# Editing an antibody Fv against ribosomal protein L30e

The target is the 50S ribosomal protein L30e from the DPANN group.

Target sequence: MAKKVEIGKEVTEIKKAIEVGKIVIGTQRTLKSLKLGRLKKIFLANNCPQRTKDDIEYYSKIANVEVVNLEEPNEELGTICKKQFSISVLSIPKEE

Starting Fv, with heavy (H:) and light (L:) chains each numbered sequentially: VH: QVQLQESGPGLVKPSQTLSLTCSFSGFPLPASKLSFGWIRQPSGKGLEWLAYIRRDEKKHYNPSLKSRLTISKDTSKNQVSLKITSVTAADTAVYFCARRRFRAFAYWGQGTLVTVSS VL: DIQMTQSTSSLSASVGDRVTITCRASQRIFDYLAWYQQKPGKAVKLLIYYADLLRSGVPSRFSGSGSGTDYTLTISSLQQEDFATYFCQQGATGSITFGQGTKLEIK

Computed backbone of the complex, before any changes:
């Protein structure tokens, strides 16, 4: 069998979510949706503030929502999302 | 205006340690929030990645060269450095420093030639 | 280690041509791919990151496409200033590897 290195799909997932308009941008919008049980997955920038990480992790464990810590810092995520501001938190809502 | 300038010895004898410095300026972020890497190109050949240092100071090295490489960043001097121990003729190349973004290299210096010769 | 292969080392074209340059990874890299332009005496330029995102300031005639293991850089209408060597690069792991380069020459 050929040797295979495990590689995350995070950037592909984020780009797809942006294309279909199914992305939640920002800490407050993500926390609100998380508390309402509307999220499938959450992405945190490498430099996401610790208080924000703690809040997201607390509610995500209750809601059983996957949280991924990205290598990318918040200014790069802002650029990927075509925004003129830094983005520390992104999330993907559950399918309808 | 973003600037990256490599500085090196030009000529190094085999078995010696090659030391390179990159001075950077003009980025809209403090040096502590910047990630940099080093890439080299032997004459007429392709690009070979050597190392990068993340903004959190974690370091990544080309596995084929790892035991010989040391990357560091001095935020007070706005400098990134690379050392390569025990050089041979195979280390003759143009050496580039670059700002790392998007898991890629967004800004490159002009490069500095280092020749390993007796 | 992930190997990046650019099967064409040199490509000849005329101004106005549509040019494609291909790059293949030895395993899936999930769009963690960049394209660079290199000219003698000039700094290397990042053109495309994450497979298909155009860097600010790069002309819109440049585009990236592909997925999985197969990626393509396209220049929709070649200009005189586009004669250069083009490299792909993967950033999917903690290691970085470049393709061998494709030199684009004037016909």

All structures and binding outcomes here are a model's predictions, and none comes from an experiment.

## CDR-H3 and the target's glutamates

The first variant carries H:R101->Q in CDR-H3 and ranks about level with the starting design. The arginine only grazes target residues E75, E76 and T79, whereas the glutamine hydrogen bonds to E75 and rests against E76. A loosely engaged positive charge seems to be worth about as much here as a neutral side chain with closer contacts. The edit is not kept, so the starting design remains the parent, the best design so far on which each variant is built.

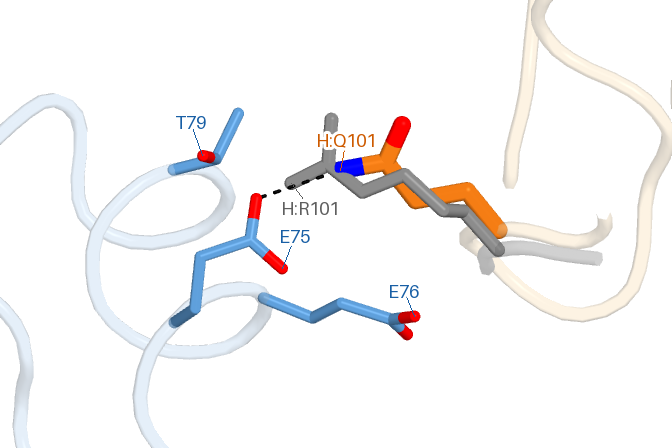
H:R101->Q is shown with the old side chain in gray, the new one in orange, and target residues E75, E76 and T79 in blue. The close-ups each come from a single predicted structure, whose polar contacts are dashed; the discussion ignores those that don't recur across predictions.

With H:R103->N, further along the same loop, computed binding goes down sharply. In the parent, this arginine lies against the target's E71 and forms salt bridges with E71 and E72. Asparagine is shorter and uncharged, so it probably cannot engage the neighboring carboxylates in the same way. The model cannot place the variant reliably, which leaves its contacts unknown. H:R103 stays.

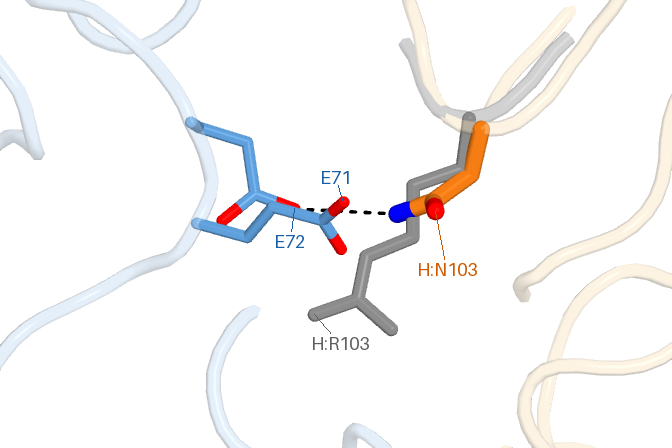
The site of H:R103->N appears with target residues E71 and E72.

## CDR-L1 and the target's N-terminal region

The edit L:D31->W, in CDR-L1, is predicted to be highly damaging. The aspartate forms a salt bridge with the target's K15, which the tryptophan gives up to lean on T12. Contacts also shift elsewhere. L:Q27 now reaches target I7 and L:Y32 engages G8, but L:Y32 loses its hydrogen bond to E10, while H:R103 and L:Y50 lose their packing against E71 and E72, respectively. The likely cost is a broken charge pair together with the disturbance of fitting in a large ring. The parent is unchanged.

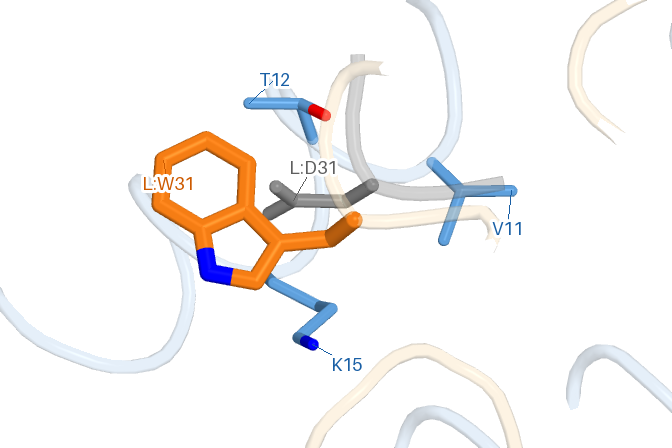
L:D31->W is drawn beside target residues V11, T12 and K15.

Next door, L:F30->N gives a variant that is predicted to bind more tightly. The phenylalanine lies against I7 and K9 in a target loop, and its backbone hydrogen bonds to T12. Asparagine preserves these contacts and adds hydrogen bonds to the target backbone at I7 and G8. Across the interface, H:R101 gains a hydrogen bond to target T79. Loops often leave backbone groups exposed, and an amide can pair with them as a phenyl ring cannot, which plausibly explains the gain. This variant becomes the parent.

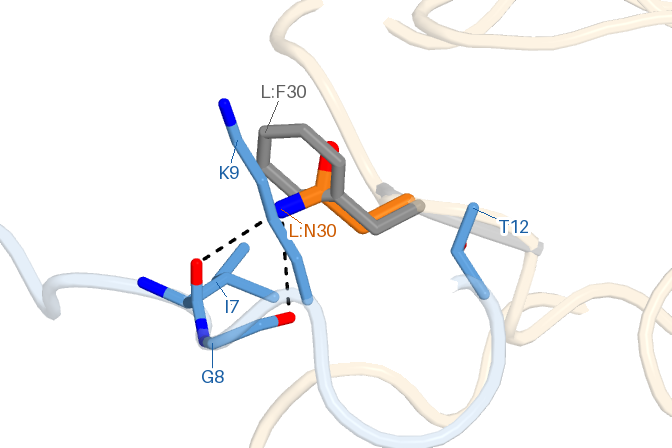
L:F30->N is seen with I7, G8, K9 and T12 of the target.

## Side chains facing the target's helices

Making H:F102->N in CDR-H3 leaves the design ranking far lower than the new parent. The phenylalanine sits against E76 and T79 on a target helix and makes a backbone hydrogen bond to E76. No dependable pose emerges for the variant, but a small amide presumably cannot cover the helix surface as a broad ring does. The very exchange that helps beside a target loop is unfavorable here, and it is dropped.

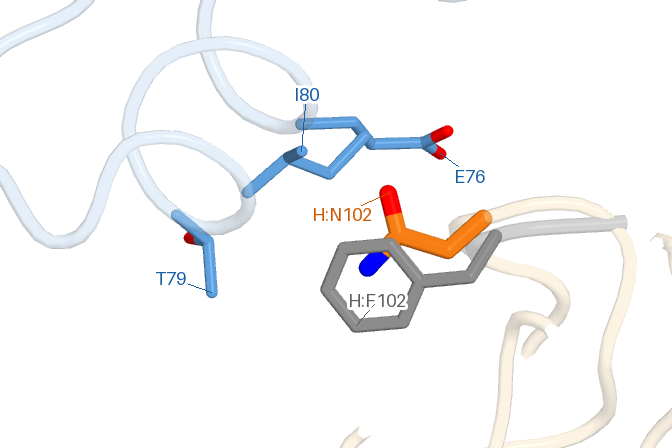
H:F102->N is laid onto the parent's pose, with target residues E76, T79 and I80.

In CDR-L2, L:Y50->G is predicted to make binding much weaker. The tyrosine spans separate stretches of the target: it touches V11, E72 and I80, hydrogen bonds to E72, and uses its backbone to hydrogen bond to K15. Glycine removes the whole side chain and likely leaves a gap between those stretches, although the variant's placement is too uncertain to confirm this. The parent keeps its tyrosine.

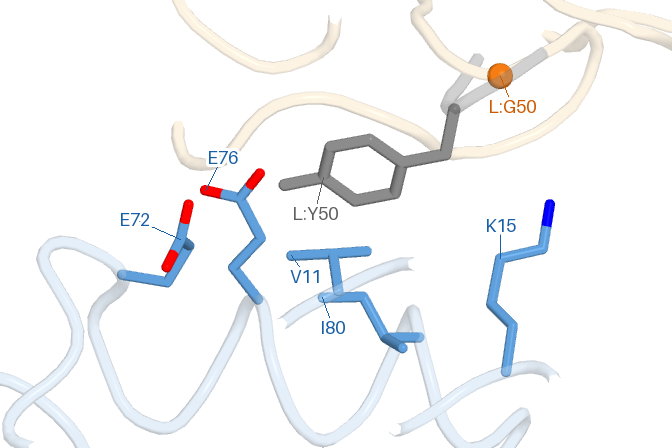
Target residues V11, K15, E72, E76 and I80 surround the site of L:Y50->G.

The variant with L:Y32->R, in CDR-L1, is predicted to bind far worse. The tyrosine nestles against the target's I7 and V11 and hydrogen bonds to E10 and the V11 backbone. Arginine makes a salt bridge with E10 and a hydrogen bond to the G8 backbone, but gives up the nonpolar contacts.

Elsewhere, L:Y49 and L:Y50 gain contacts with target T79 and E76, respectively, while H:R55 loses P73, H:R101 loses its bond to T79, and L:N30 loses its bond to T12. A new charge pair apparently does not repay the lost hydrophobic contact and the wider rearrangement. The edit is set aside.

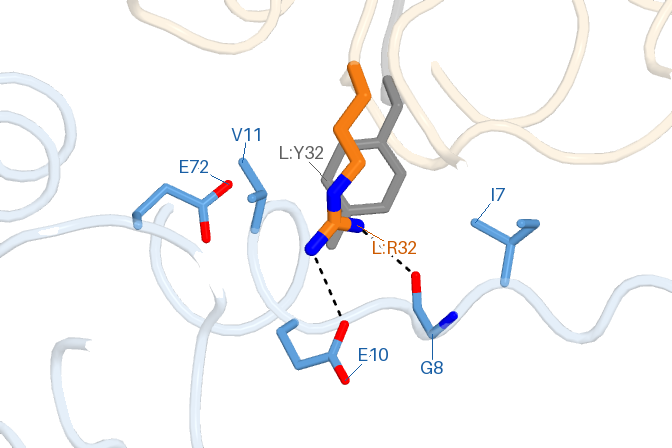
This view of L:Y32->R includes target residues I7, G8, E10, V11 and E72.

Back in CDR-H3, H:R103->A sends computed binding steeply down. A methyl group offers neither the reach nor the charge behind the arginine's salt bridges to target E71 and E72, and the model finds no trustworthy arrangement for the complex. Since alanine and asparagine fare alike, the trouble probably lies in what is removed. The arginine is retained.

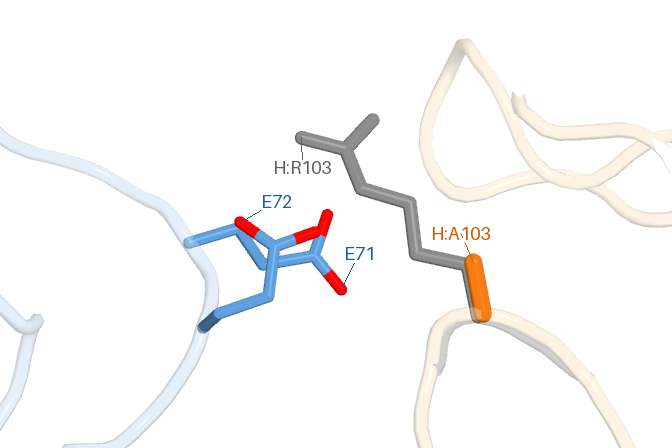
H:R103->A is superimposed on the parent's pose next to target residues E71 and E72.

With L:Y50->I, the design ranks lower than the parent. Isoleucine preserves the contacts with target V11 and I80 and the backbone hydrogen bond to K15, and it also presses against K15, but it no longer engages E72. Nearby, the hydrogen bonds from L:D31 to target T12 and from L:Y32 to the V11 backbone disappear, as does the contact of L:L53 with K15. The drop is smaller than with glycine, suggesting that nonpolar bulk does part of the tyrosine's job and that reaching E72 is another part. L:Y50 remains.

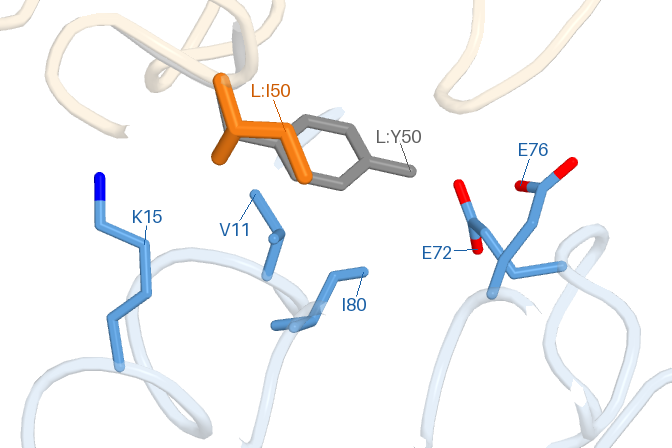
L:Y50->I is pictured among target residues V11, K15, E72, E76 and I80.

## CDR-H2 and the loops around target N46 and P73

The edit H:R55->T, in CDR-H2, is predicted to be advantageous. The arginine rests on the target's P73 and forms a salt bridge with E75, while the threonine only brushes N46 and P73. These contacts do not explain the improvement. In general, an exposed salt bridge can be worth little once the costs of shedding water and immobilizing a long side chain are paid, and that may apply here. The variant becomes the parent, now carrying L:F30->N and H:R55->T.

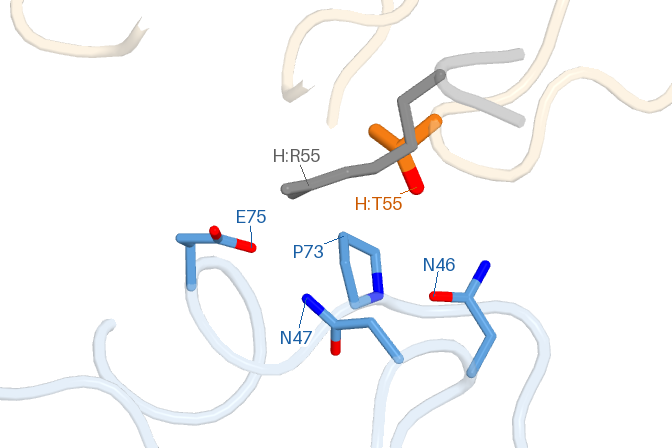
H:R55->T is displayed with target residues N46, N47, P73 and E75.

## The surface around target V11, E72 and I80

Computed binding falls a long way with H:F102->H, so the parent stands. Its phenylalanine now covers target I80 as well as E76 and T79, and still makes the backbone hydrogen bond to E76. Histidine is also a flat ring, but a smaller and more polar one, and the variant cannot be positioned with any certainty. Together with the asparagine result, this suggests that the site needs a large hydrophobic surface and that a ring shape is not enough.

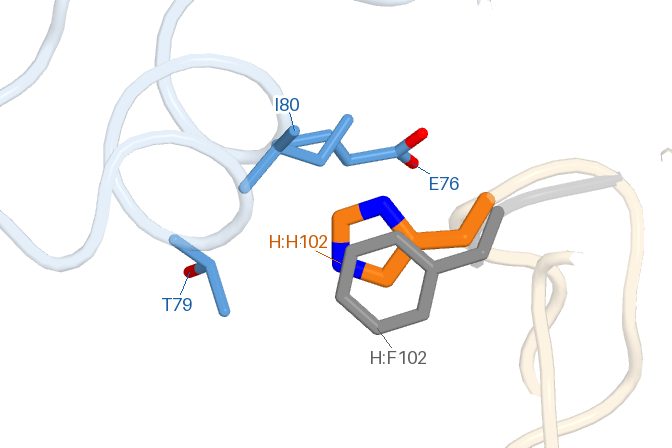
H:F102->H is overlaid on the parent's pose beside target residues E76, T79 and I80.

The L:Y32->G variant is predicted to bind more weakly. The tyrosine's contacts with target I7, E10 and V11 vanish, and glycine makes no lasting contact of its own. L:N30 also loses its packing against I7 and K9 and its hydrogen bond to the G8 backbone. The heavy chain picks up contacts, H:D56 with target N46, H:R101 with E76 and H:R103 with E72, but they evidently fall short. A side chain here seems both to cover V11 and to help seat the rest of CDR-L1. The edit is not carried forward.

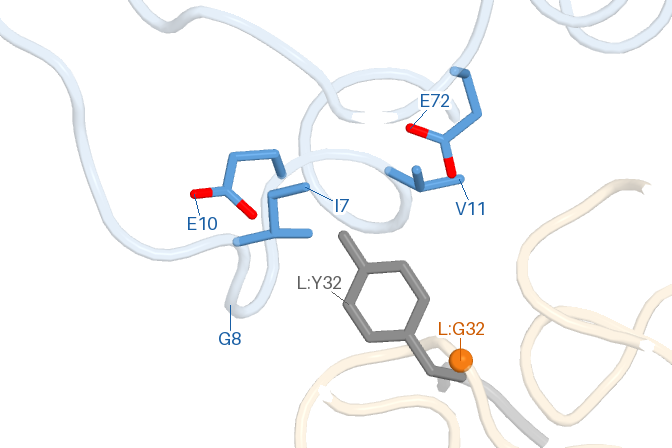
The site of L:Y32->G is shown with target residues I7, G8, E10, V11 and E72.

In CDR-L2, L:Y50->E is predicted to be severely damaging. Like the tyrosine, glutamate touches target V11 and I80 and holds the backbone hydrogen bond to K15. However, it replaces the hydrogen bond to E72 with a negative charge close to that carboxylate. Repulsion, along with the cost of putting a charge against nonpolar residues, would explain a larger drop than isoleucine causes. The tyrosine stays.

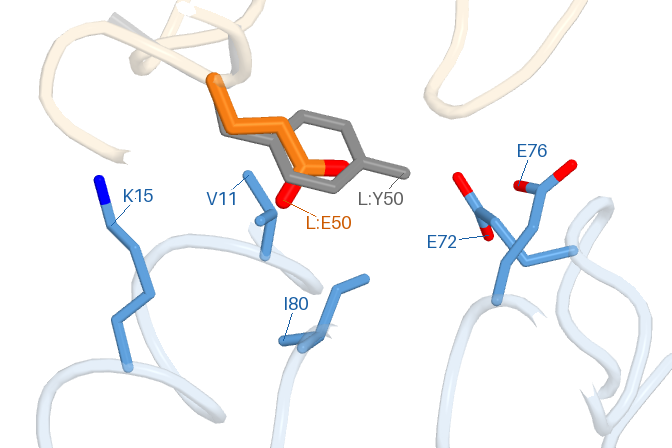
L:Y50->E appears alongside target residues V11, K15, E72, E76 and I80.

The variant bearing H:R103->H ranks far below the parent and is discarded. Histidine is shorter than arginine and mostly uncharged at neutral pH, so it is unlikely to sustain the salt bridges with target E71 and E72. As with asparagine and alanine, the modelled complex is too uncertain to read contacts from. All three replacements point to a need for a long, positively charged side chain.

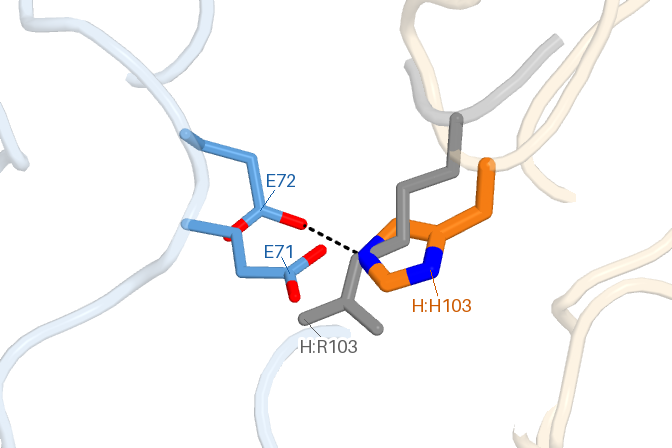
H:R103->H is drawn with the target's E71 and E72.

With L:Y32->I in CDR-L1, computed binding goes up. Isoleucine keeps the contact with target V11 while giving up the tyrosine's contact with I7 and its hydrogen bonds to E10 and the V11 backbone. H:R103 now forms a salt bridge with E10 and settles against E72, although L:N30 loses touch with target K9 and L:L53 with K15.

Arginine and glycine at this position both lose V11 and rank lower, so nonpolar contact with V11 looks like the important feature. The more compact isoleucine may supply it while freeing E10 to pair with H:R103. This variant becomes the parent.

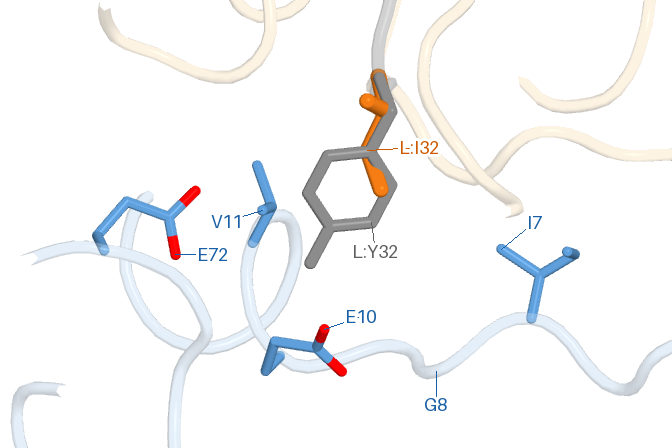
L:Y32->I is viewed with target residues I7, G8, E10, V11 and E72.

## The whole interface

The best design overall combines L:F30->N, H:R55->T and L:Y32->I. It ranks far higher than the starting Fv, and its interface is predicted with confidence.

Final design: VH: QVQLQESGPGLVKPSQTLSLTCSFSGFPLPASKLSFGWIRQPSGKGLEWLAYIRTDEKKHYNPSLKSRLTISKDTSKNQVSLKITSVTAADTAVYFCARRRFRAFAYWGQGTLVTVSS VL: DIQMTQSTSSLSASVGDRVTITCRASQRINDILAWYQQKPGKAVKLLIYYADLLRSGVPSRFSGSGSGTDYTLTISSLQQEDFATYFCQQGATGSITFGQGTKLEIK

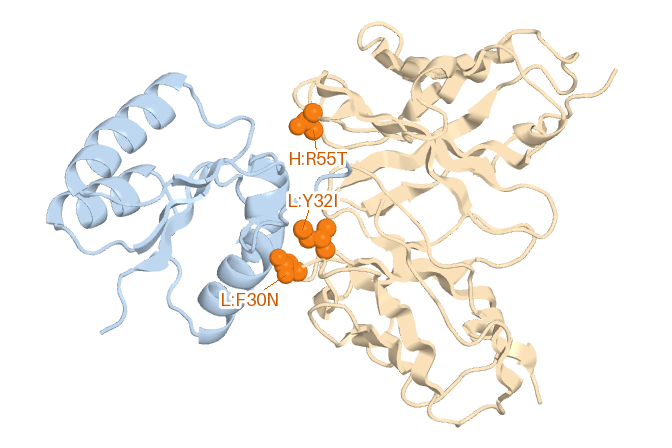
The final complex has the target in pale blue, the binder in pale orange, and the side chains that differ from the start as orange spheres.

On the heavy chain, the predictions favor positive charge facing the target's glutamates. H:R103 is central, bridging to E10, E71 and E72. Around it, H:R100 pairs with E71, and H:R99 and H:R101 pair with E75, though glutamine is tolerated in place of H:R101 in the starting design. H:F102 is best left as a large hydrophobic ring over target E76, T79 and I80. At H:55, arginine is outranked by the small polar threonine, which hydrogen bonds to target N46 in the final model.

On the light chain, the predictions favor an amide at L:30 to meet the target backbone at I7 and G8, and a compact hydrophobic side chain at L:32 against V11. Tyrosine suits L:50, where it combines contact with target V11 and I80 with a hydrogen bond to E72. L:D31 and L:D52 supply negative charge for the target's K15.

The same predictions argue against shortening and neutralizing H:R103, making H:F102 smaller and more polar, or trading L:D31 for a bulky ring. They also disfavor glycine at L:32 or L:50, arginine at L:32, and a negative charge at L:50 beside the target's E72.